Shaping a nanobody against a YciI family protein

The starting design is a 121-residue nanobody, modelled against a loop and the nearby strands and helices of a YciI family protein from Solirubrobacterales. All structures and outcomes here come from computation, and no affinity has been measured.

Target sequence: MFVLSLTYIVDLEEVDRVRDDHLAWISTQYEAGRFIASGPKVPRTGGVILAKAMPRDELDEVIASDPFTREGIATYNVAQFTATTTADELAALQERV

Starting nanobody, numbered sequentially: QVQLVESGGGLVQAGDSLRLSCAASGLTDSINWMGWFRQAPGREREFVASINLYKNKKYGTDSVKGRFAISRDNAKNTMYLQMNSLKPEDTAVYYCAATLRLRGSPPQEYWGQGTQVTVSS

Predicted structure:
């Protein structure tokens, strides 16, 4: 699984200009079954996306297709972990070793 | 690989000016973005100002607009932050940052070590 930490590298007016395109892209990733949860950071300095396990080259393509990446709005920091333990309601996300 | 070195920080009084410098070395031709962030004790690191080198555009957060100006000397691979009309609220460690456009890799951020700016009343 992946934790994707986005950092805004422009002012919030520029973020807001691209935000609708980013949210549309977010919706397509949920429909594809790639994303589990996402939202803005508090305070609003970026965002966080929790993504399911996938090949790293697939994740890199997903990141590159984000309007925030293409428009130079945000950068991604990627943390990968093995979800060996989950809450019961999230058992389908558990990764076997 | 890119190394970033900040300089020009110090202790000043409210109303003073400072100019921060960020010298870049290494794979500098691959840099597509450069900018400044700041972090006060107990606060999240916040965006201050940036240059998108691909679009040739400058950005700045509202709290510094009209007081701070970002610029770049392409010949020296050096970015500057001119800070005018400094306030005690501007007291922070200032970090230079850059992102590189690398083939076959995710975009990667590079950070300087930071330079302290202290604005006394």
């Amino acid at each position: 699984m992946f934790v994707l930490s986005l950092t805004y590298i422009v002012d919030l007016e520029e973020v807001d200009r691209v935000r609708d395109d980013h949210l549309a892209w977010i919706s397509t990733q949920y429909e594809a079954g790639r994303f589990i949860a996402s939202g803005p950071k508090v305070p609003r300095t970026g965002g966080v996306i929790l993504a399911k396990a996938m090949p790293r080259d697939e994740l890199d393509e997903v990141i590159a297709s984000d309007p925030f990446t293409r428009e130079g709005i945000a950068t991604y920091n990627v943390a990968q972990f093995t979800a060996t333990t989950t809450a019961d309601e999230l058992a389908a996300l558990q990764e076997r070793v | 690989q890119v190394q970033l070195v900040e300089s020009g920080g110090g202790l000043v009084q409210a109303g003073d000016s400072l100019r921060l410098s960020c010298a870049a070395s290494g794979l500098t031709d691959s840099i597509n973005w450069m900018g400044w962030f700041r972090q006060a004790p107990g606060r999240e690191r916040e965006f201050v100002a940036s240059i998108n080198l691909y679009k040739n555009k400058k950005y700045g957060t509202d709290s510094v607009k009209g007081r701070f100006a970002i610029s770049r000397d392409n010949a020296k691979n050096t970015m500057y932050l001119q800070m005018n009309s400094l306030k005690p609220e501007d007291t922070a460690v200032y970090y230079c940052a850059a992102t590189l456009r690398l083939r076959g890799s995710p975009p990667q951020e590079y950070w300087g070590q930071g330079t302290q700016v202290t604005v006394s009343s």

The binder's W33 in CDR1, framework F47 and S50 in CDR2 gather around the target's loop residue I9. Nearby, binder Y59 lies against target V10 and E14, while binder K55 and K65 form salt bridges with target E71 and E13. CDR3 reaches target D60 and T75. Each mutant is compared with the baseline, the best design so far, and its replacements carry forward only if it improves on that design.

What happens with N to E at position 52 and Y to R at position 59, both in CDR2? Predicted affinity is far lower, and no reliable pose emerges. Binder N52 has no steady contact to lose, but Y59 covers target V10 and E14, and a flexible, charged arginine may be a poor substitute for its ring.

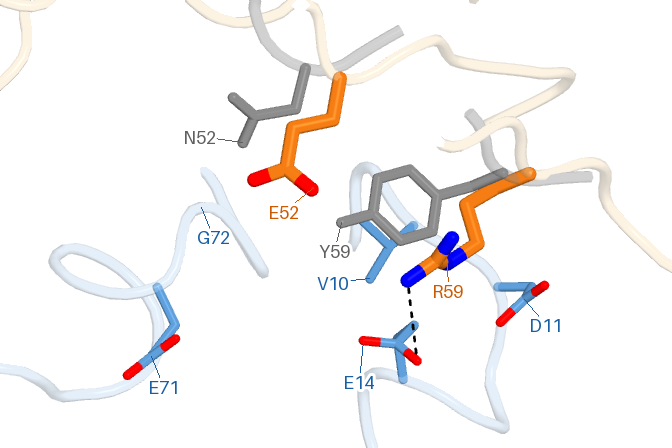
Y to R at position 59 and N to E at position 52, with old side chains gray, new ones orange, and target residues, including V10, E14 and E71, blue. These views use one predicted model apiece and draw its polar contacts as dashes; only those that persist from model to model count as bonds in the text.

How does CDR2 respond to K to S at position 55 with Y to D at position 59? The pair is predicted to be severely damaging, leaving the binder's placement uncertain. Serine cannot reproduce the salt bridge to target E71, and aspartate may be repelled by target D11 and E14.

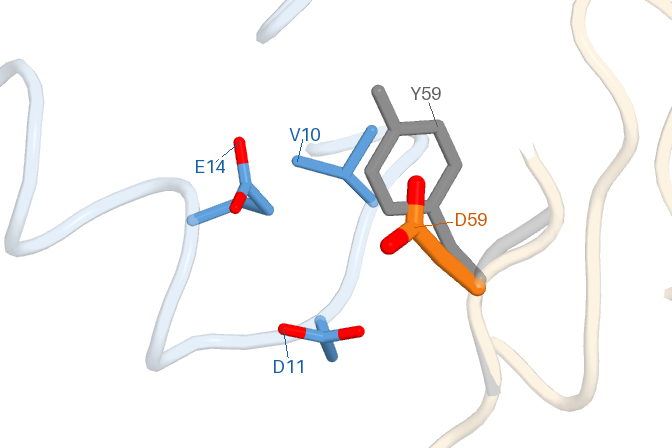
Y to D at position 59, laid onto the earlier pose beside target V10, D11 and E14.

What about K to Q at position 55 and, in CDR3, P to Y at position 106? Computed binding goes down sharply, with no dependable pose. Glutamine lacks the charge that pairs with target E71, and tyrosine may be too bulky where proline meets target D60.

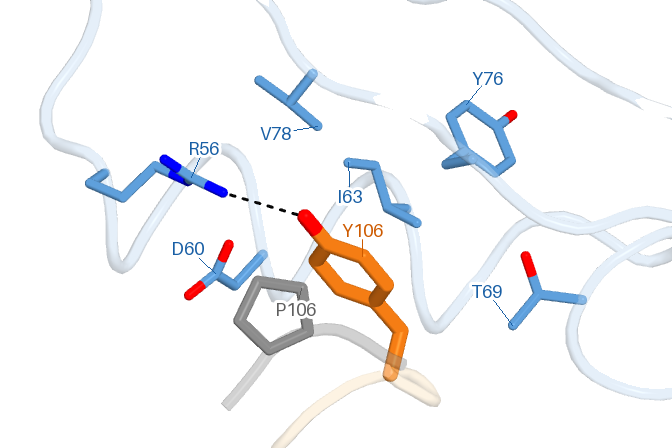
P to Y at position 106, near target D60, I63 and Y76.

What follows from D to S at position 29, T to V at position 99 and P to L at position 106? The modelled interaction gets stronger, and this mutant becomes the baseline. In CDR3, L106 extends proline's contact with target D60 along the helix to I63 and A64, while V99 rests against target T75, which threonine only grazes. Position 29 in CDR1 has no steady contact either way, so added nonpolar packing is the likeliest explanation, though no replacement is tested alone.

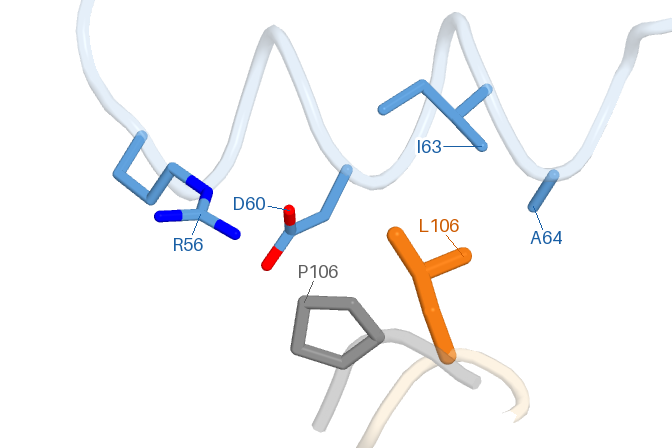
P to L at position 106, beside target D60, I63 and A64.

How do S to T at position 50 and L to F at position 106 fare? They are computed to be highly unfavorable, and the pose is unresolved. Threonine's extra methyl may disturb the hydrogen bond from binder S50 to the backbone of target I9, and a rigid ring may fit the target helix less well than leucine.

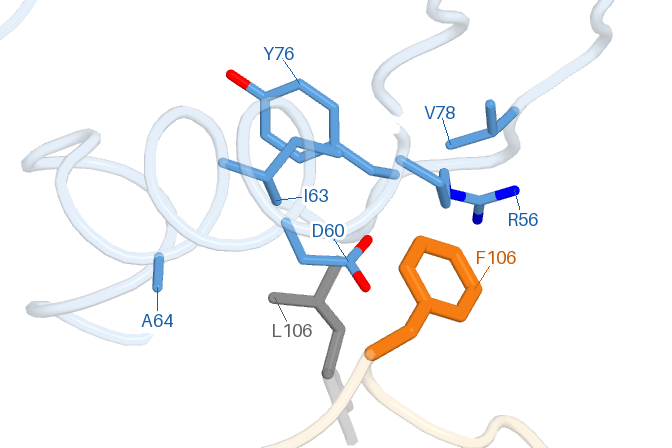
L to F at position 106, with target D60, I63 and A64.

What if the changes are S to P at position 50 and L to D at position 106? Predicted affinity is much lower, with no trustworthy placement. Proline has no hydroxyl to offer target I9, and aspartate would put a negative charge beside target D60.

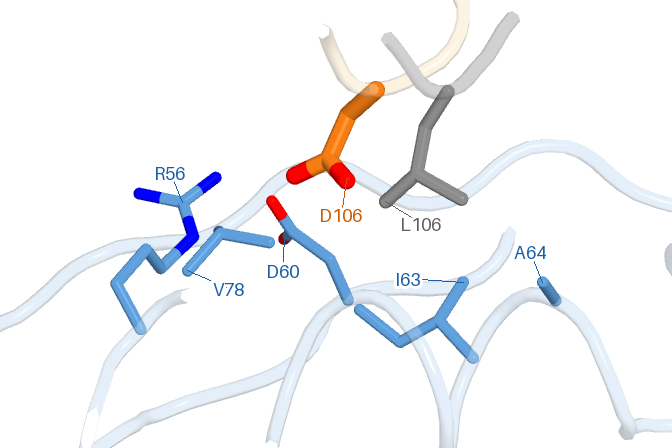
L to D at position 106, laid onto the earlier pose near target D60, I63 and A64.

What comes of T to V at position 28 and E to L at position 109? The pair is predicted to be highly advantageous, and both join the baseline. In CDR3, glutamate's hydrogen bond to target T75 gives way to leucine packing against T7, I9 and T75, and binder P107 gains contact with target T69. Position 28 in CDR1 makes no steady contact before or after, suggesting that the benefit comes from covering the nonpolar parts of this target patch.

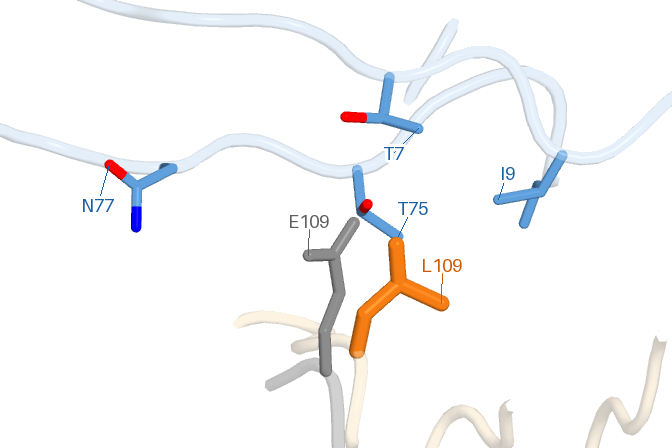
E to L at position 109, beside target T7, I9 and T75.

What is the effect of W to N at position 33 with Y to V at position 59? Computed binding goes down. Tryptophan lies against target I9 and bonds to its backbone, whereas asparagine only brushes I9 and G72. Valine keeps target V10 but trades E14 for D11, and binder K55 loses its hydrogen bond to the backbone of target E71. New contacts from binder K65 to target D11 and binder V99 to target I9 apparently do not compensate.

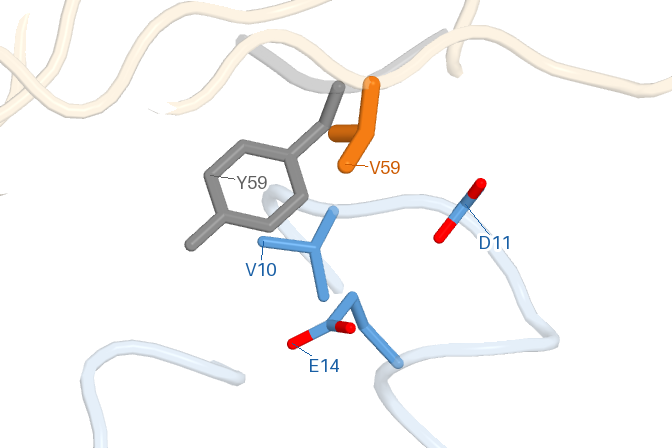
Y to V at position 59, near target V10, D11 and E14.

And K to Y at position 57 with P to V at position 107? The modelled interaction gets far weaker, without a convincing pose. Binder K57 in CDR2 only skims target E14, while P107 sits against target T69. Losing proline's rigidity could unsettle CDR3, though the tyrosine could also be responsible.

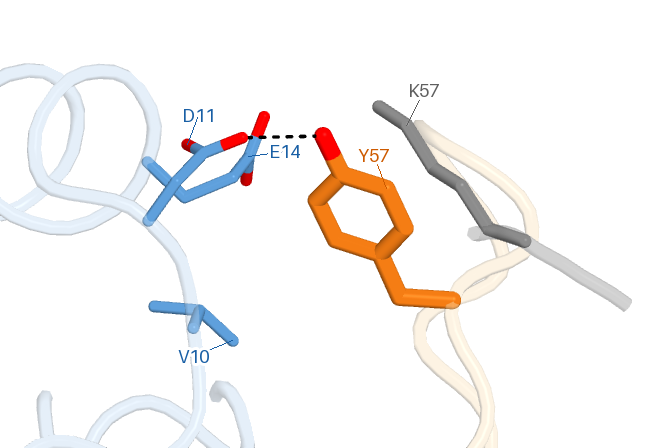
K to Y at position 57, near target V10, D11 and E14.

What do N to D at position 32 and S to E at position 105 do? They are predicted to be tolerated, with essentially no change, so the baseline stays. Neither the CDR1 site nor the CDR3 site holds a steady target contact before or after, which may explain the indifference.

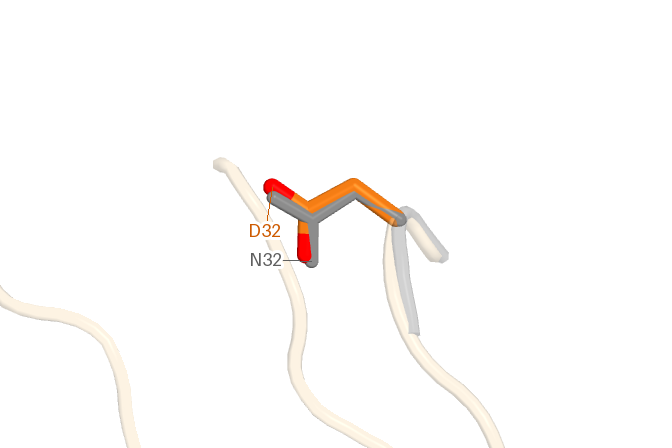
N to D at position 32, with no target residue close enough to draw.

How about W to Q at position 33 with Y to V at position 54? Predicted affinity is higher, and both replacements enter the baseline. Glutamine stays against target I9, adds contact with G72 and moves the hydrogen bond from the backbone of I9 to that of G72. Binder V99 now reaches target I9 too, perhaps using room freed by tryptophan. Position 54 in CDR2 has no steady contact in either form, but its contribution cannot be separated.

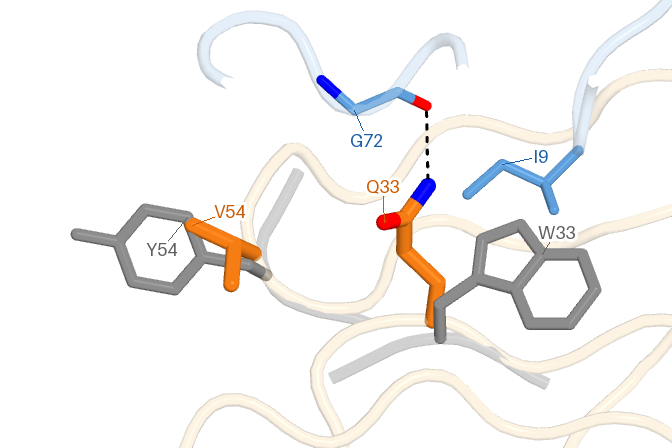
W to Q at position 33 and Y to V at position 54, with target I9 and G72.

What results from Q to S at position 33, Y to L at position 59 and L to H at position 109? The combination is computed to be very unfavorable and yields no reliable pose. Serine may be too short to reach target G72, leucine lacks the ring that covers target V10 and E14, and histidine brings polarity to the packing at target T7 and T75.

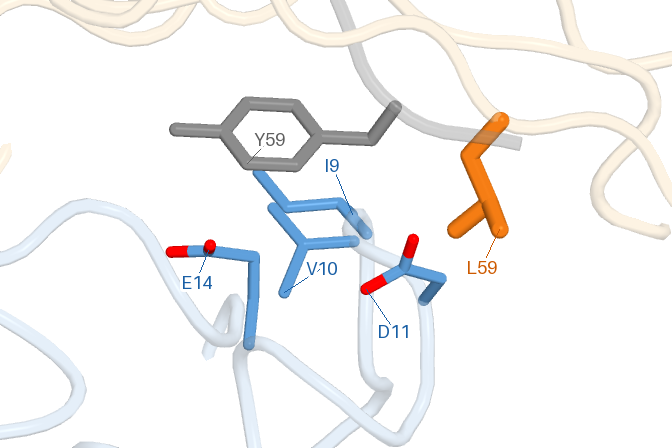
Y to L at position 59, beside target V10, D11 and E14.

Where do Y to F at position 59 and L to W at position 109 lead? Computed binding goes down, although both residues gain contacts. Phenylalanine keeps target V10 and E14 and adds D11. Tryptophan keeps target T7 and T75 and adds I9 and a hydrogen bond to the T75 backbone. Binder V99 loses target I9, but the contacts do not clearly explain the result.

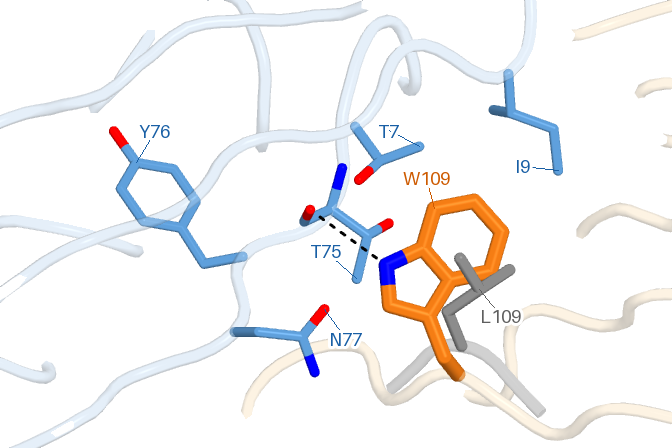
L to W at position 109, with target T7, I9 and T75.

How does the design take S to M at position 50 and L to I at position 109? The modelled interaction gets weaker. Methionine touches target I9 without serine's hydrogen bond, and isoleucine loses target T7 and only grazes I9 and T75, perhaps because it branches nearer the backbone. Binder E44 gains a hydrogen bond to target T45, but binder Q33 and V99 lose packing against target G72 and I9, and binder G60 loses its backbone bond to target D11.

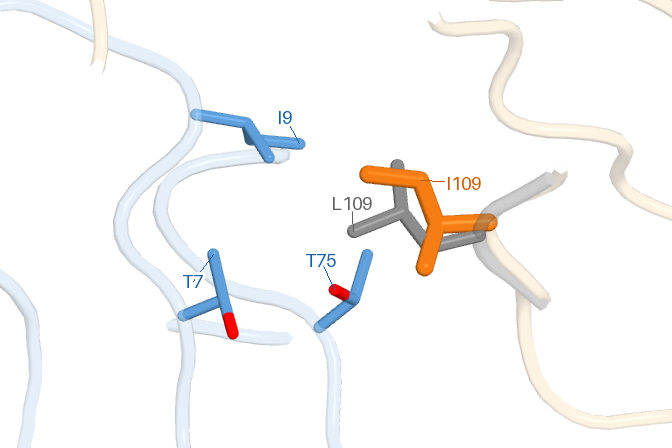
L to I at position 109, near target T7, I9 and T75.

What happens in CDR3 with V to A at position 99 and L to V at position 109? The pair is predicted to be severely damaging, and the placement becomes uncertain. Both side chains shrink, probably leaving too little bulk to cover target T7, I9 and T75.

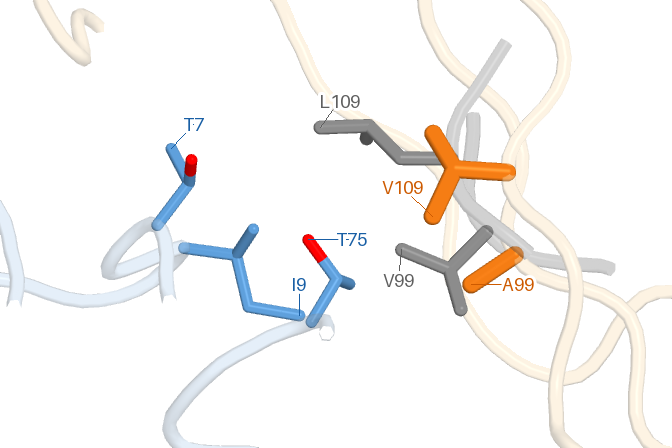
L to V at position 109 and V to A at position 99, beside target T7, I9 and T75.

What of S to G at position 50 with N to F at position 52? Predicted affinity is far lower. Glycine gives up the hydrogen bond to target I9. Phenylalanine settles against target V10 and G72, whereas asparagine only brushes E71. Binder K55 loses its salt bridge and hydrogen bond to target E71, and these losses seem to outweigh both the new packing and its separation from the like charge of target R17.

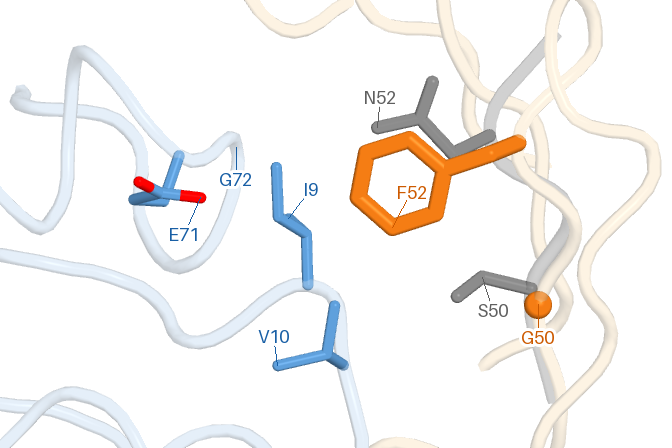
N to F at position 52 and S to G at position 50, with target I9, V10, E71 and G72.

How do S to L at position 50 and K to N at position 55 turn out? Computed binding goes down steeply, with no dependable pose. Leucine cannot supply serine's hydrogen bond to target I9, nor asparagine the salt bridge to target E71, and either loss may matter.

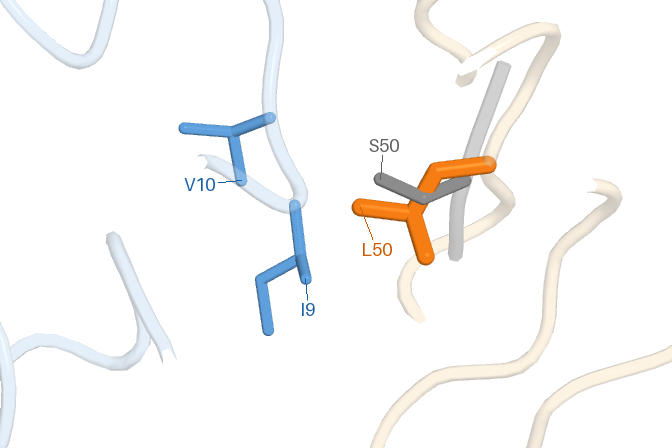
S to L at position 50, beside target I9 and V10.

The best design overall carries V28, S29, Q33, V54, V99, L106 and L109. Its interface is confidently modelled, and its predicted affinity is far higher than the starting design's.

Final sequence: QVQLVESGGGLVQAGDSLRLSCAASGLVSSINQMGWFRQAPGREREFVASINLVKNKKYGTDSVKGRFAISRDNAKNTMYLQMNSLKPEDTAVYYCAAVLRLRGSLPQLYWGQGTQVTVSS

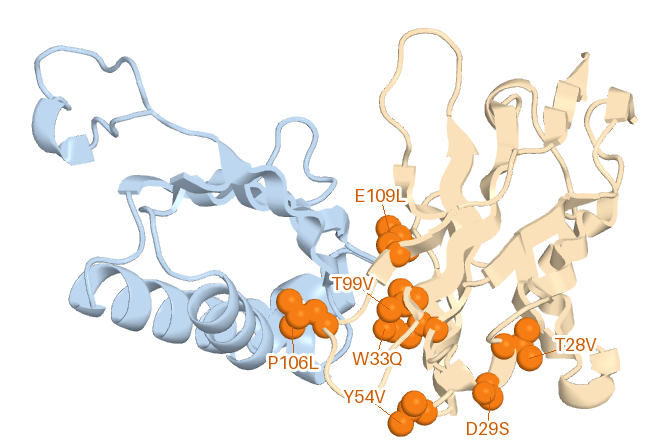
The final complex, with the target pale blue, the binder pale orange and side chains that differ from the start as orange spheres.

What does this target want from a binder? The predictions favor medium-sized nonpolar side chains in CDR3: V99 and L109 over target T7, I9 and T75, L106 against target D60, I63 and A64, and P107 on target T69. They also favor polar residues that reach the target's backbone, Q33 for G72 and S50 for I9, along with a positive K55 for target E71 and Y59 over target V10 and E14. Framework F37, E44, F47, G60 and K65 complete the interface but are never varied.

Because the replacements come in groups, single-position lessons remain inferences. Within that limit, the predictions favor leaving binder S50, K55 and Y59 alone, avoiding aromatic or acidic residues at 106, and avoiding shorter side chains at 33 and 99 or departures from leucine's shape at 109.